# Minibinder variants against a Burkholderia integron cassette protein

The target was an integron cassette protein domain-containing protein from the Burkholderia cepacia complex.

Target sequence: MREMSMPTIELQIFSPRWGHDDTYEIELERDHMEITRGANTARADWQDNADPAWSGWTVEGMMGNDSIHPPAVTQRMFQRVWTAWRGGEVDDAQAEAELQALADWINAVTRAKPRTDFWRAYF

Starting binder sequence: SAEQVVARFKELLAILEEDYEAFKRKVEAEGGTPESLRQLAEFEKTVELSQEYFGGVARRVAEAAAQ

Co-folded model of the target and the binder:
């Protein structure tokens, strides 16, 4: 069972840049994780003895919330869930629940905070 | 379980808190410009909202488990 791929997980995440929810598809595999919104993908590849290698979009850039959430924090949170699942610390159901909790947190903080462009100067 | 989700989310919240402390140290080392001080205040607000959200979730899960 653990050796099989998880079904793709769908999350609804509010985009403060566009003012609506978008559907994100999350794929967890032993050798990679992908987070996809339409044609846009953030991908992490597993590496032995090194942090996963990210390519494609940044998670915060894809979500349009890089002016609200600190850069790469959301990405590291998704990565932590994936690596826990890959390592057997959590099963499929728990990983899905944690991904949903991340989406809920993103949405709660994003909607509670006045929109601002403050992160552009930080980078 | 819901309790496990909460426990692991606490680890995730620590990531945000560590980044806040690092940013705060950077601003303090640079002497704090009006822009960087505004950014620090906004970052602190994000941390506070996240802690409040997490605290609410944790409380609801604990109450449900005591049922």

Every structure and every effect on binding described here was computed, not measured.

## R8K and F9D

The starting binder served as the first template. In its first helix, Arg8 formed salt bridges with target Glu89 and Glu98, and Phe9 lay against target Ala101 and Leu102. With R8K and F9D adopted, the target was predicted to be held far more weakly. No reliable bound arrangement emerged. Burying aspartate on a nonpolar patch was probably costly, though the lysine may also have contributed.

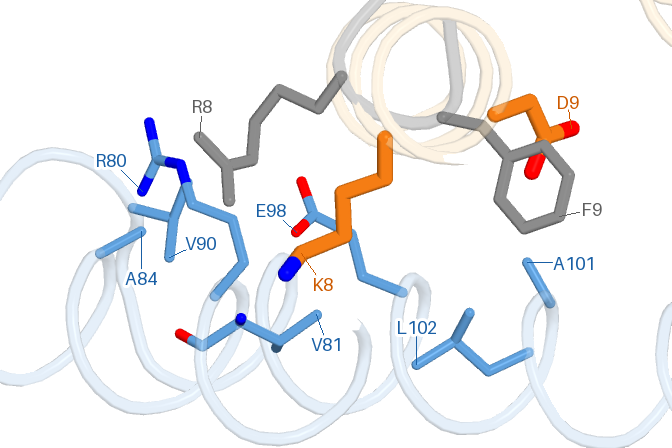
R8K and F9D overlaid on the template's pose near target Glu98, Ala101 and Leu102, with old side chains gray, new ones orange and target residues blue. Each close-up shows one of several predicted models, with close polar atoms joined by dashes; the text counts only contacts that most of the models share.

## R8E

R8E alone reversed the charge of binder Arg8, which sat near target Arg80 as well as its acidic partners. On this prediction, the edit made binding far weaker. The binder could not be placed with confidence. Repulsion from target Glu89 and Glu98 likely outweighed any attraction to Arg80.

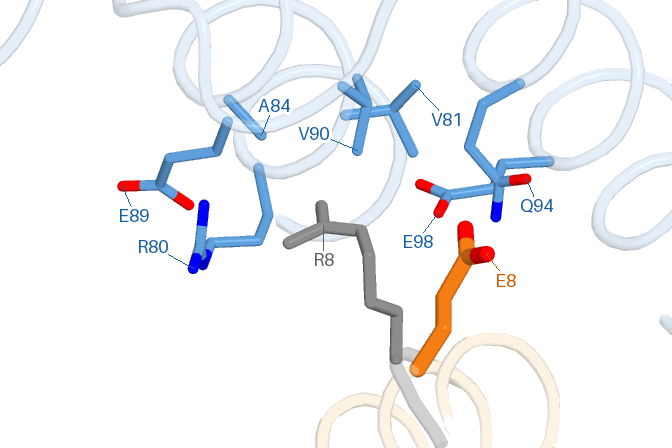
R8E overlaid on the template's pose, with target Arg80, Glu89 and Glu98.

## R8E and E11S

This design combined R8E with E11S, replacing both Arg8 and the binder glutamate that paired with target Arg80. It was modelled as a much weaker binder than the template. Its position on the target was uncertain. Removing a nearby negative charge evidently did not rescue the reversal at position 8.

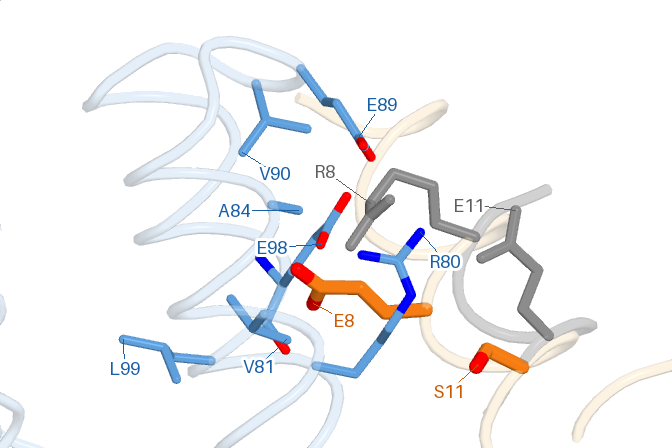
R8E and E11S overlaid on the template's pose, with target Arg80, Glu89 and Glu98.

## E11K and K26E

In the first helix, Glu11 formed a salt bridge with target Arg80, while Lys26 had no lasting target contact. With E11K and K26E in place, the expected hold on the target was far looser. No dependable complex resulted. Lysine facing Arg80 was the likelier cause, but the edits were not separated.

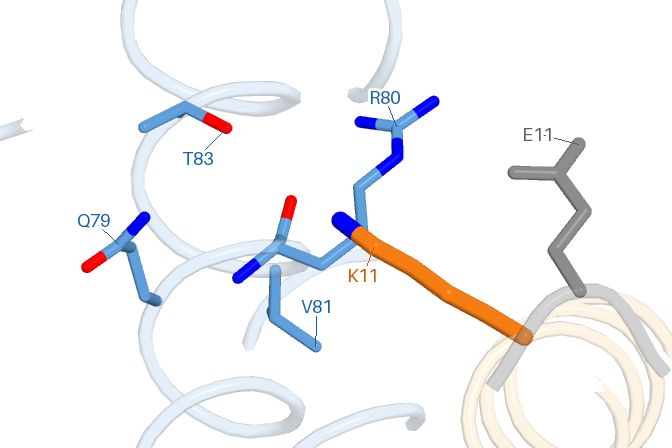
E11K overlaid on the template's pose, with target Gln79, Arg80 and Val81.

## L12P

L12P replaced a first-helix leucine that nestled against target Met77, Arg80 and Leu102. The edit was predicted to weaken binding. Pro12 still touched Met77 and Arg80 but not Leu102, and the backbone hydrogen bonds from binder Ser1 to target Gln94 and binder Glu42 to target Lys113 disappeared. Proline probably both underfilled the site and strained the helix.

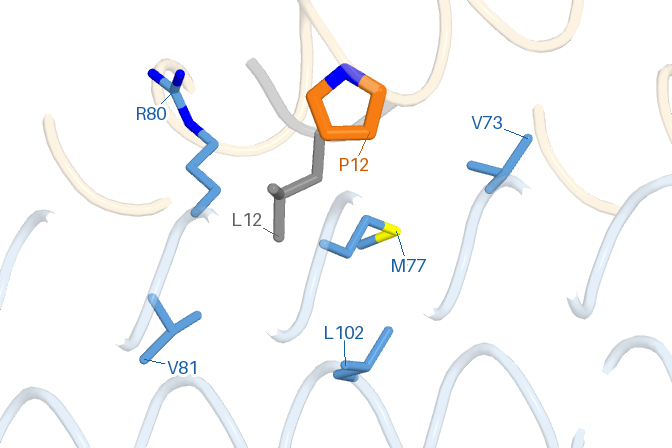
L12P with target Met77, Arg80 and Leu102.

## S50L

The S50L design changed a second-helix serine that rested on target Trp105 and hydrogen-bonded to it. It was computed to be by far the weaker binder, compared with the template. No trustworthy pose was found. A leucine side chain cannot form that hydrogen bond and may have crowded the tryptophan.

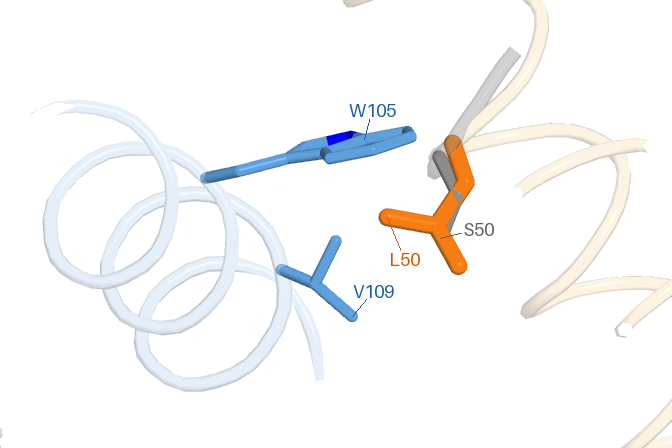
S50L with target Trp105 and Val109.

## K45Q

Lys45, in the second helix, made no consistent contact with the target. With K45Q adopted, the target was predicted to be held far more tightly. Gln45 lay against target Lys113, so removing a positive charge plausibly relieved repulsion there. Contacts also shifted along the first helix, where binder Gln4 reached target Gln94 and binder Arg8 reached target Val81, while those from Phe9 to target Ala101 and Leu12 to target Leu102 lapsed. This design became the template.

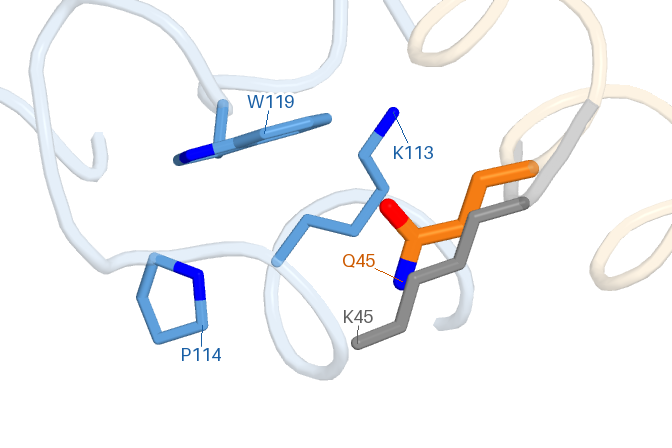
K45Q with target Lys113, Pro114 and Trp119.

## L13Y and R38Y

In the new template, Leu13 of the first helix touched target Trp105, and Arg38 of the second touched target Phe118. On this prediction, L13Y and R38Y made binding much weaker. Tyr13 had no stable target contact, and Tyr38 only grazed target Asp117. Losing leucine's fit against Trp105 may have mattered, though neither edit was tested alone.

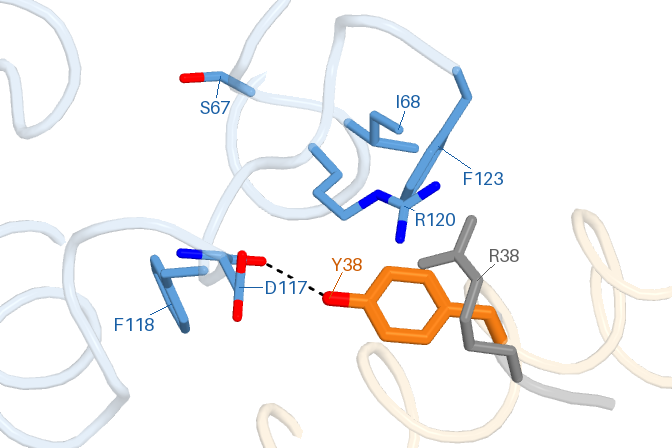
R38Y with target Asp117, Phe118 and Arg120.

## E42S

The E42S design altered second-helix Glu42, which held target Lys113 through a salt bridge and a backbone hydrogen bond. It was a weaker predicted binder than the template. Ser42 kept the backbone bond and added hydrogen bonds to Lys113 and the backbone of target Ser67. These neutral bonds apparently did not make up for the lost charge pair.

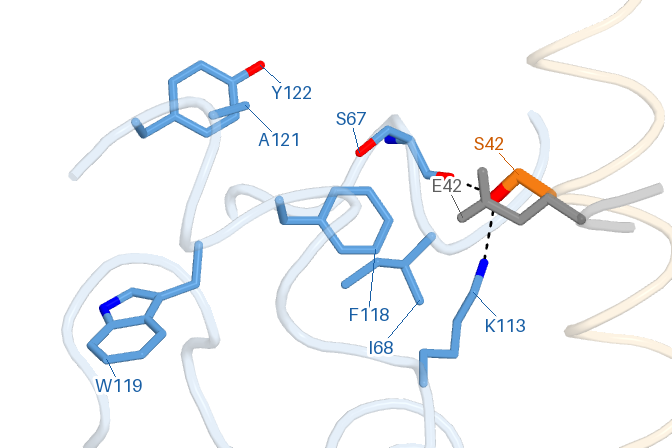
E42S with target Ser67, Lys113 and Phe118.

## Q4R and R38A

Binder Gln4 leaned on target Gln94, and binder Arg38 on target Phe118. With Q4R and R38A adopted, the target was expected to be held about as tightly as before. Both new residues kept those contacts, although binder Gln45 slipped off target Lys113. The two positions seemed tolerant of these side chains, and the template stayed unchanged.

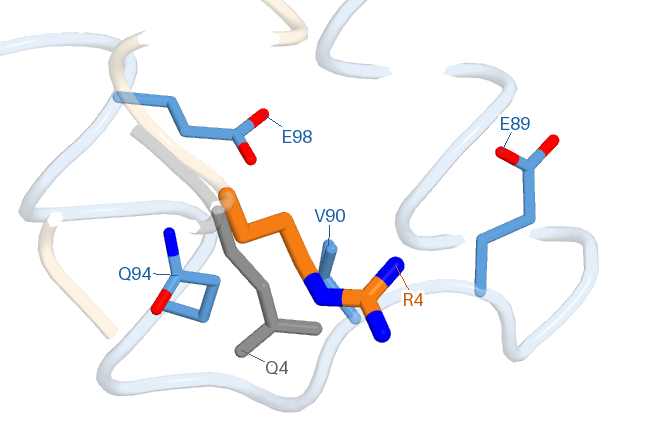
Q4R with target Glu89, Gln94 and Glu98.

## I15D

I15D put an acid in place of first-helix Ile15, which lay along target Arg76. The edit made computed binding far weaker. Asp15 formed a salt bridge with target Arg80 instead, and binder Glu11 no longer packed against that arginine. The new charge pair probably could not repay the lost nonpolar contact, and aspartate also favors helices poorly.

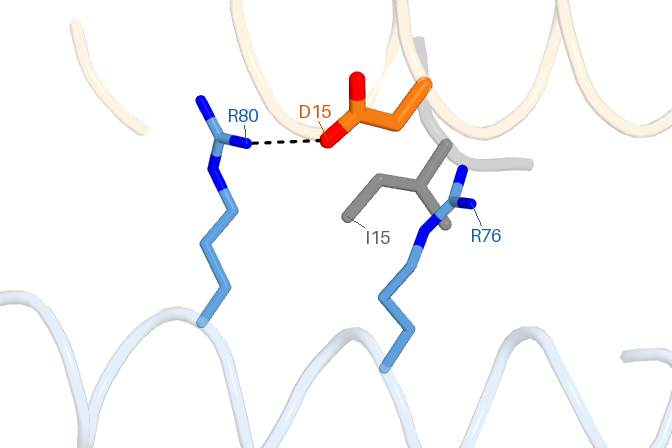
I15D with target Arg76 and Arg80.

## V5F and Y53M

First-helix Val5 touched target Ala97, while second-helix Tyr53 covered target Asp104, Trp105 and Ala108. The design carrying V5F and Y53M was modelled as a far weaker binder. Phe5 touched target Gln94 and Ala97, but binder Ser1 and Gln4 lost hold of Gln94. Met53 reached only target Ala108 and Val109. Crowding at position 5, loss of the ring beside Trp105, or both could have been responsible.

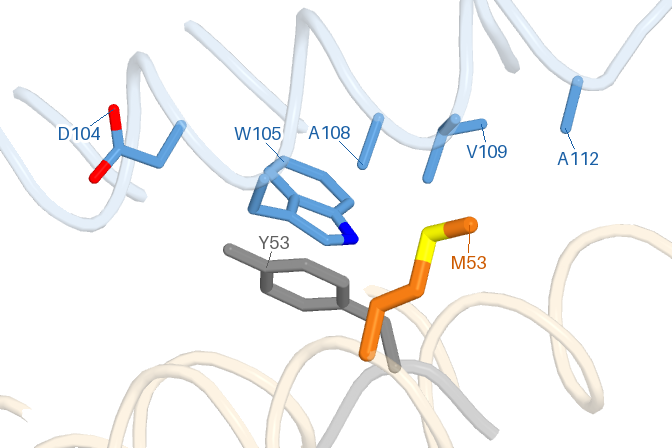
Y53M with target Asp104, Trp105, Ala108 and Val109.

## V5Y

V5Y alone enlarged the binder valine facing target Ala97. With this edit, the predicted grip on the target was much weaker. Tyr5 contacted target Ala97 and Glu98, while binder Gln4 left target Gln94 and binder Arg8 left target Val81. As with phenylalanine, a large ring here seemed to dislodge neighboring contacts.

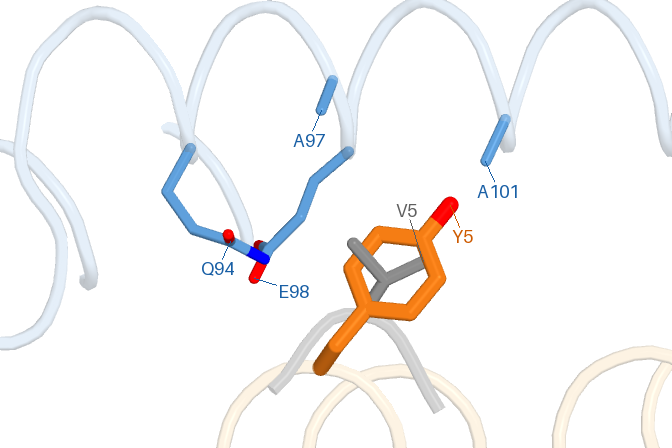
V5Y with target Gln94, Ala97 and Glu98.

## F9L and F54V

In the template, first-helix Phe9 touched target Trp105, and second-helix Phe54 had no regular target partner. On this prediction, F9L and F54V made binding stronger. Leu9 contacted target Ala101 and Trp105, Val54 also reached Trp105, and binder Leu12 regained target Leu102. Smaller nonpolar side chains may have let both helices settle around the tryptophan, though neither edit could be credited alone. Both joined K45Q in the template.

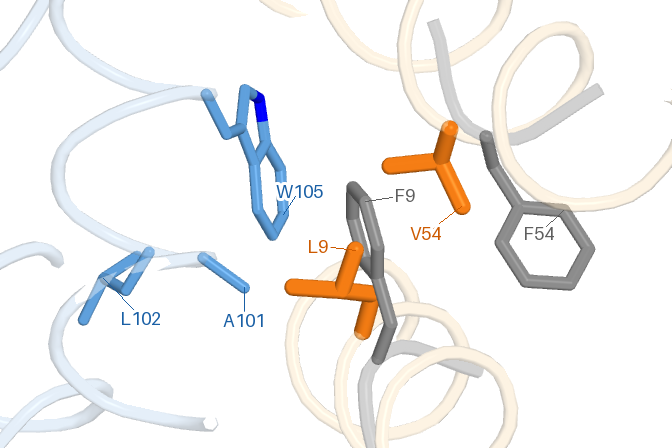
F9L and F54V with target Ala101, Leu102 and Trp105.

## I15Y and S50L

This design applied I15Y and S50L to the updated template, where Ile15 lay on target Arg76 and Ser50 hydrogen-bonded to target Trp105. It was predicted to be a far weaker binder. Tyr15 spanned target Arg76 and Arg80, and Leu50 touched target Trp105 and Val109 without the hydrogen bond. The earlier result for S50L alone made it the likely cause, leaving the tyrosine's effect unknown.

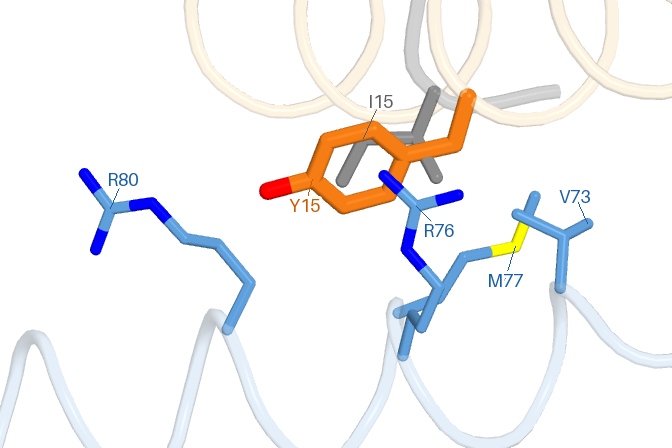
I15Y with target Val73, Arg76 and Arg80.

## E11D and L12Y

Binder Glu11 paired with target Arg80, and binder Leu12 sat among target Met77, Arg80, Leu102 and Trp105. With E11D and L12Y adopted, the target was computed to be held far more weakly. Asp11 lost the salt bridge. Tyr12 kept leucine's partners, added target Val81 and hydrogen-bonded to target Glu98, but binder Ile15 came off target Arg76. Aspartate may have been too short, tyrosine too bulky, or both.

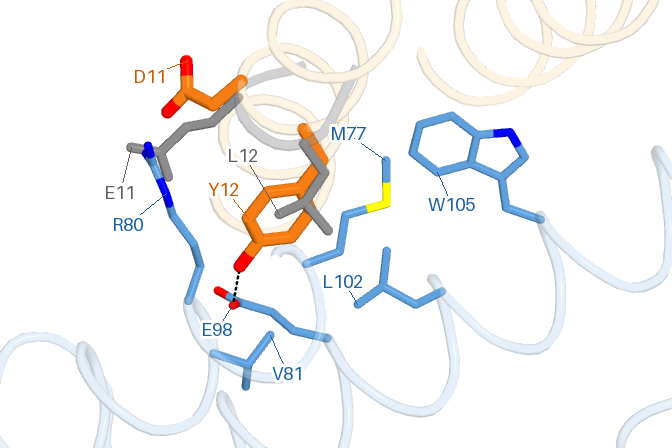
L12Y and E11D with target Met77, Arg80, Glu98 and Trp105.

## E11I and S50V

E11I and S50V replaced the binder's polar partners of target Arg80 and Trp105 with branched nonpolar residues. Together they made predicted binding much weaker. The complex had no well-defined arrangement. Neither side chain could supply the original salt bridge or hydrogen bond, which probably explained the decline, although their shares were unresolved.

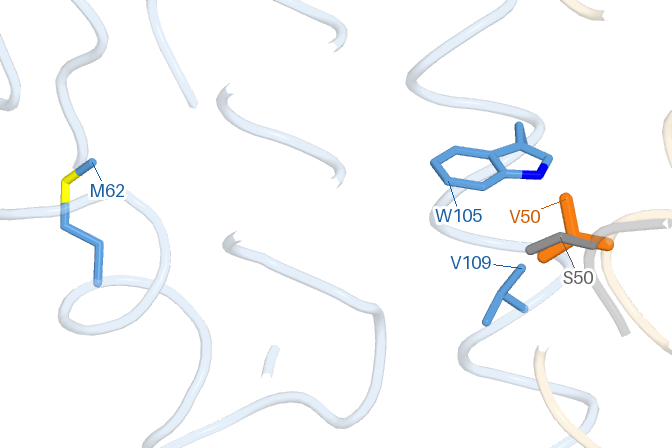
S50V with target Met62, Trp105 and Val109.

## A22S

The A22S design changed a first-helix alanine with no persistent target contact. It was modelled as neither appreciably stronger nor weaker than the template. Ser22 likewise found no lasting partner, which presumably explained the lack of effect. The edit was not carried forward.

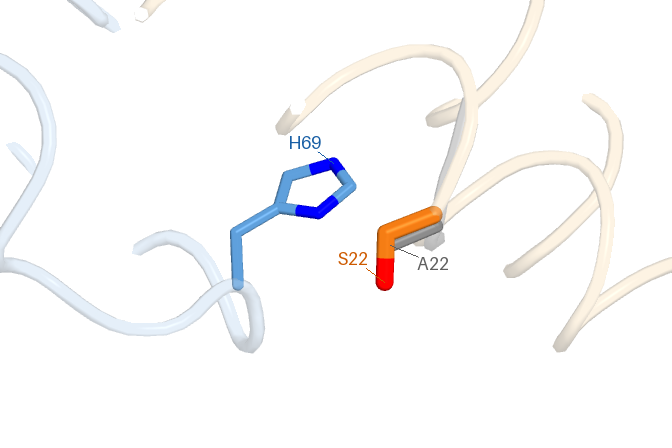
A22S with target His69.

## The design with F9L, K45Q and F54V

The best design overall carried F9L, K45Q and F54V. It was predicted to bind far more strongly than the starting binder, and its interface was modelled with confidence.

Final binder sequence: SAEQVVARLKELLAILEEDYEAFKRKVEAEGGTPESLRQLAEFEQTVELSQEYVGGVARRVAEAAAQ

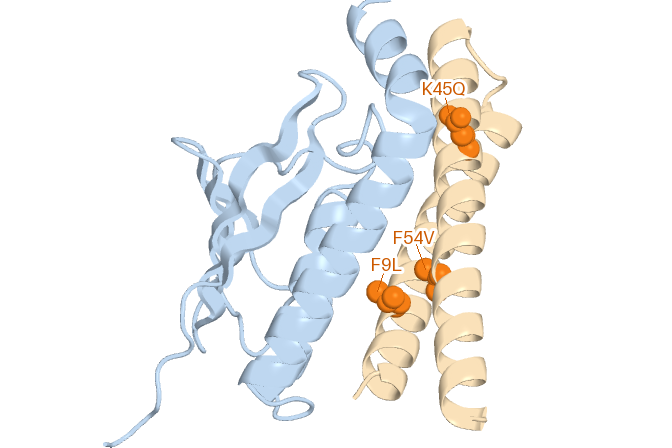
The whole final complex, with the target pale blue, the binder pale orange and the side chains changed by F9L, K45Q and F54V as orange spheres.

## What the predictions favored

On the binder's first helix, the predictions favored complementary charges flanking a nonpolar strip. Arg8 faced target Glu89 and Glu98, Glu11 reached target Arg80, and the unedited Asp19 paired with target Arg76. The strip consisted of aliphatic side chains: a compact Val5 against target Ala97, leucines at 9, 12 and 13 across the patch formed by target Met77, Ala101, Leu102 and Trp105, and Ile15 along Arg76.

On the second helix, they favored a small, hydrogen-bonding Ser50 at target Trp105, flanked by Tyr53 and Val54. Near target Lys113, neutral glutamine was preferred to lysine at 45, and glutamate to serine at 42, although Glu42 lay against target Arg120 in the final model.

The single edits argued against an acid at 8 or 15, proline at 12, tyrosine at 5 and leucine at 50. Designs that replaced Glu11 or Tyr53, put aspartate at 9, or put tyrosine at 12 or 13 also fared poorly, but those edits came only in pairs. Extra contacts from bulkier residues did not bring better predicted binding, which favored matched charges and modest side chains fitted around target Trp105.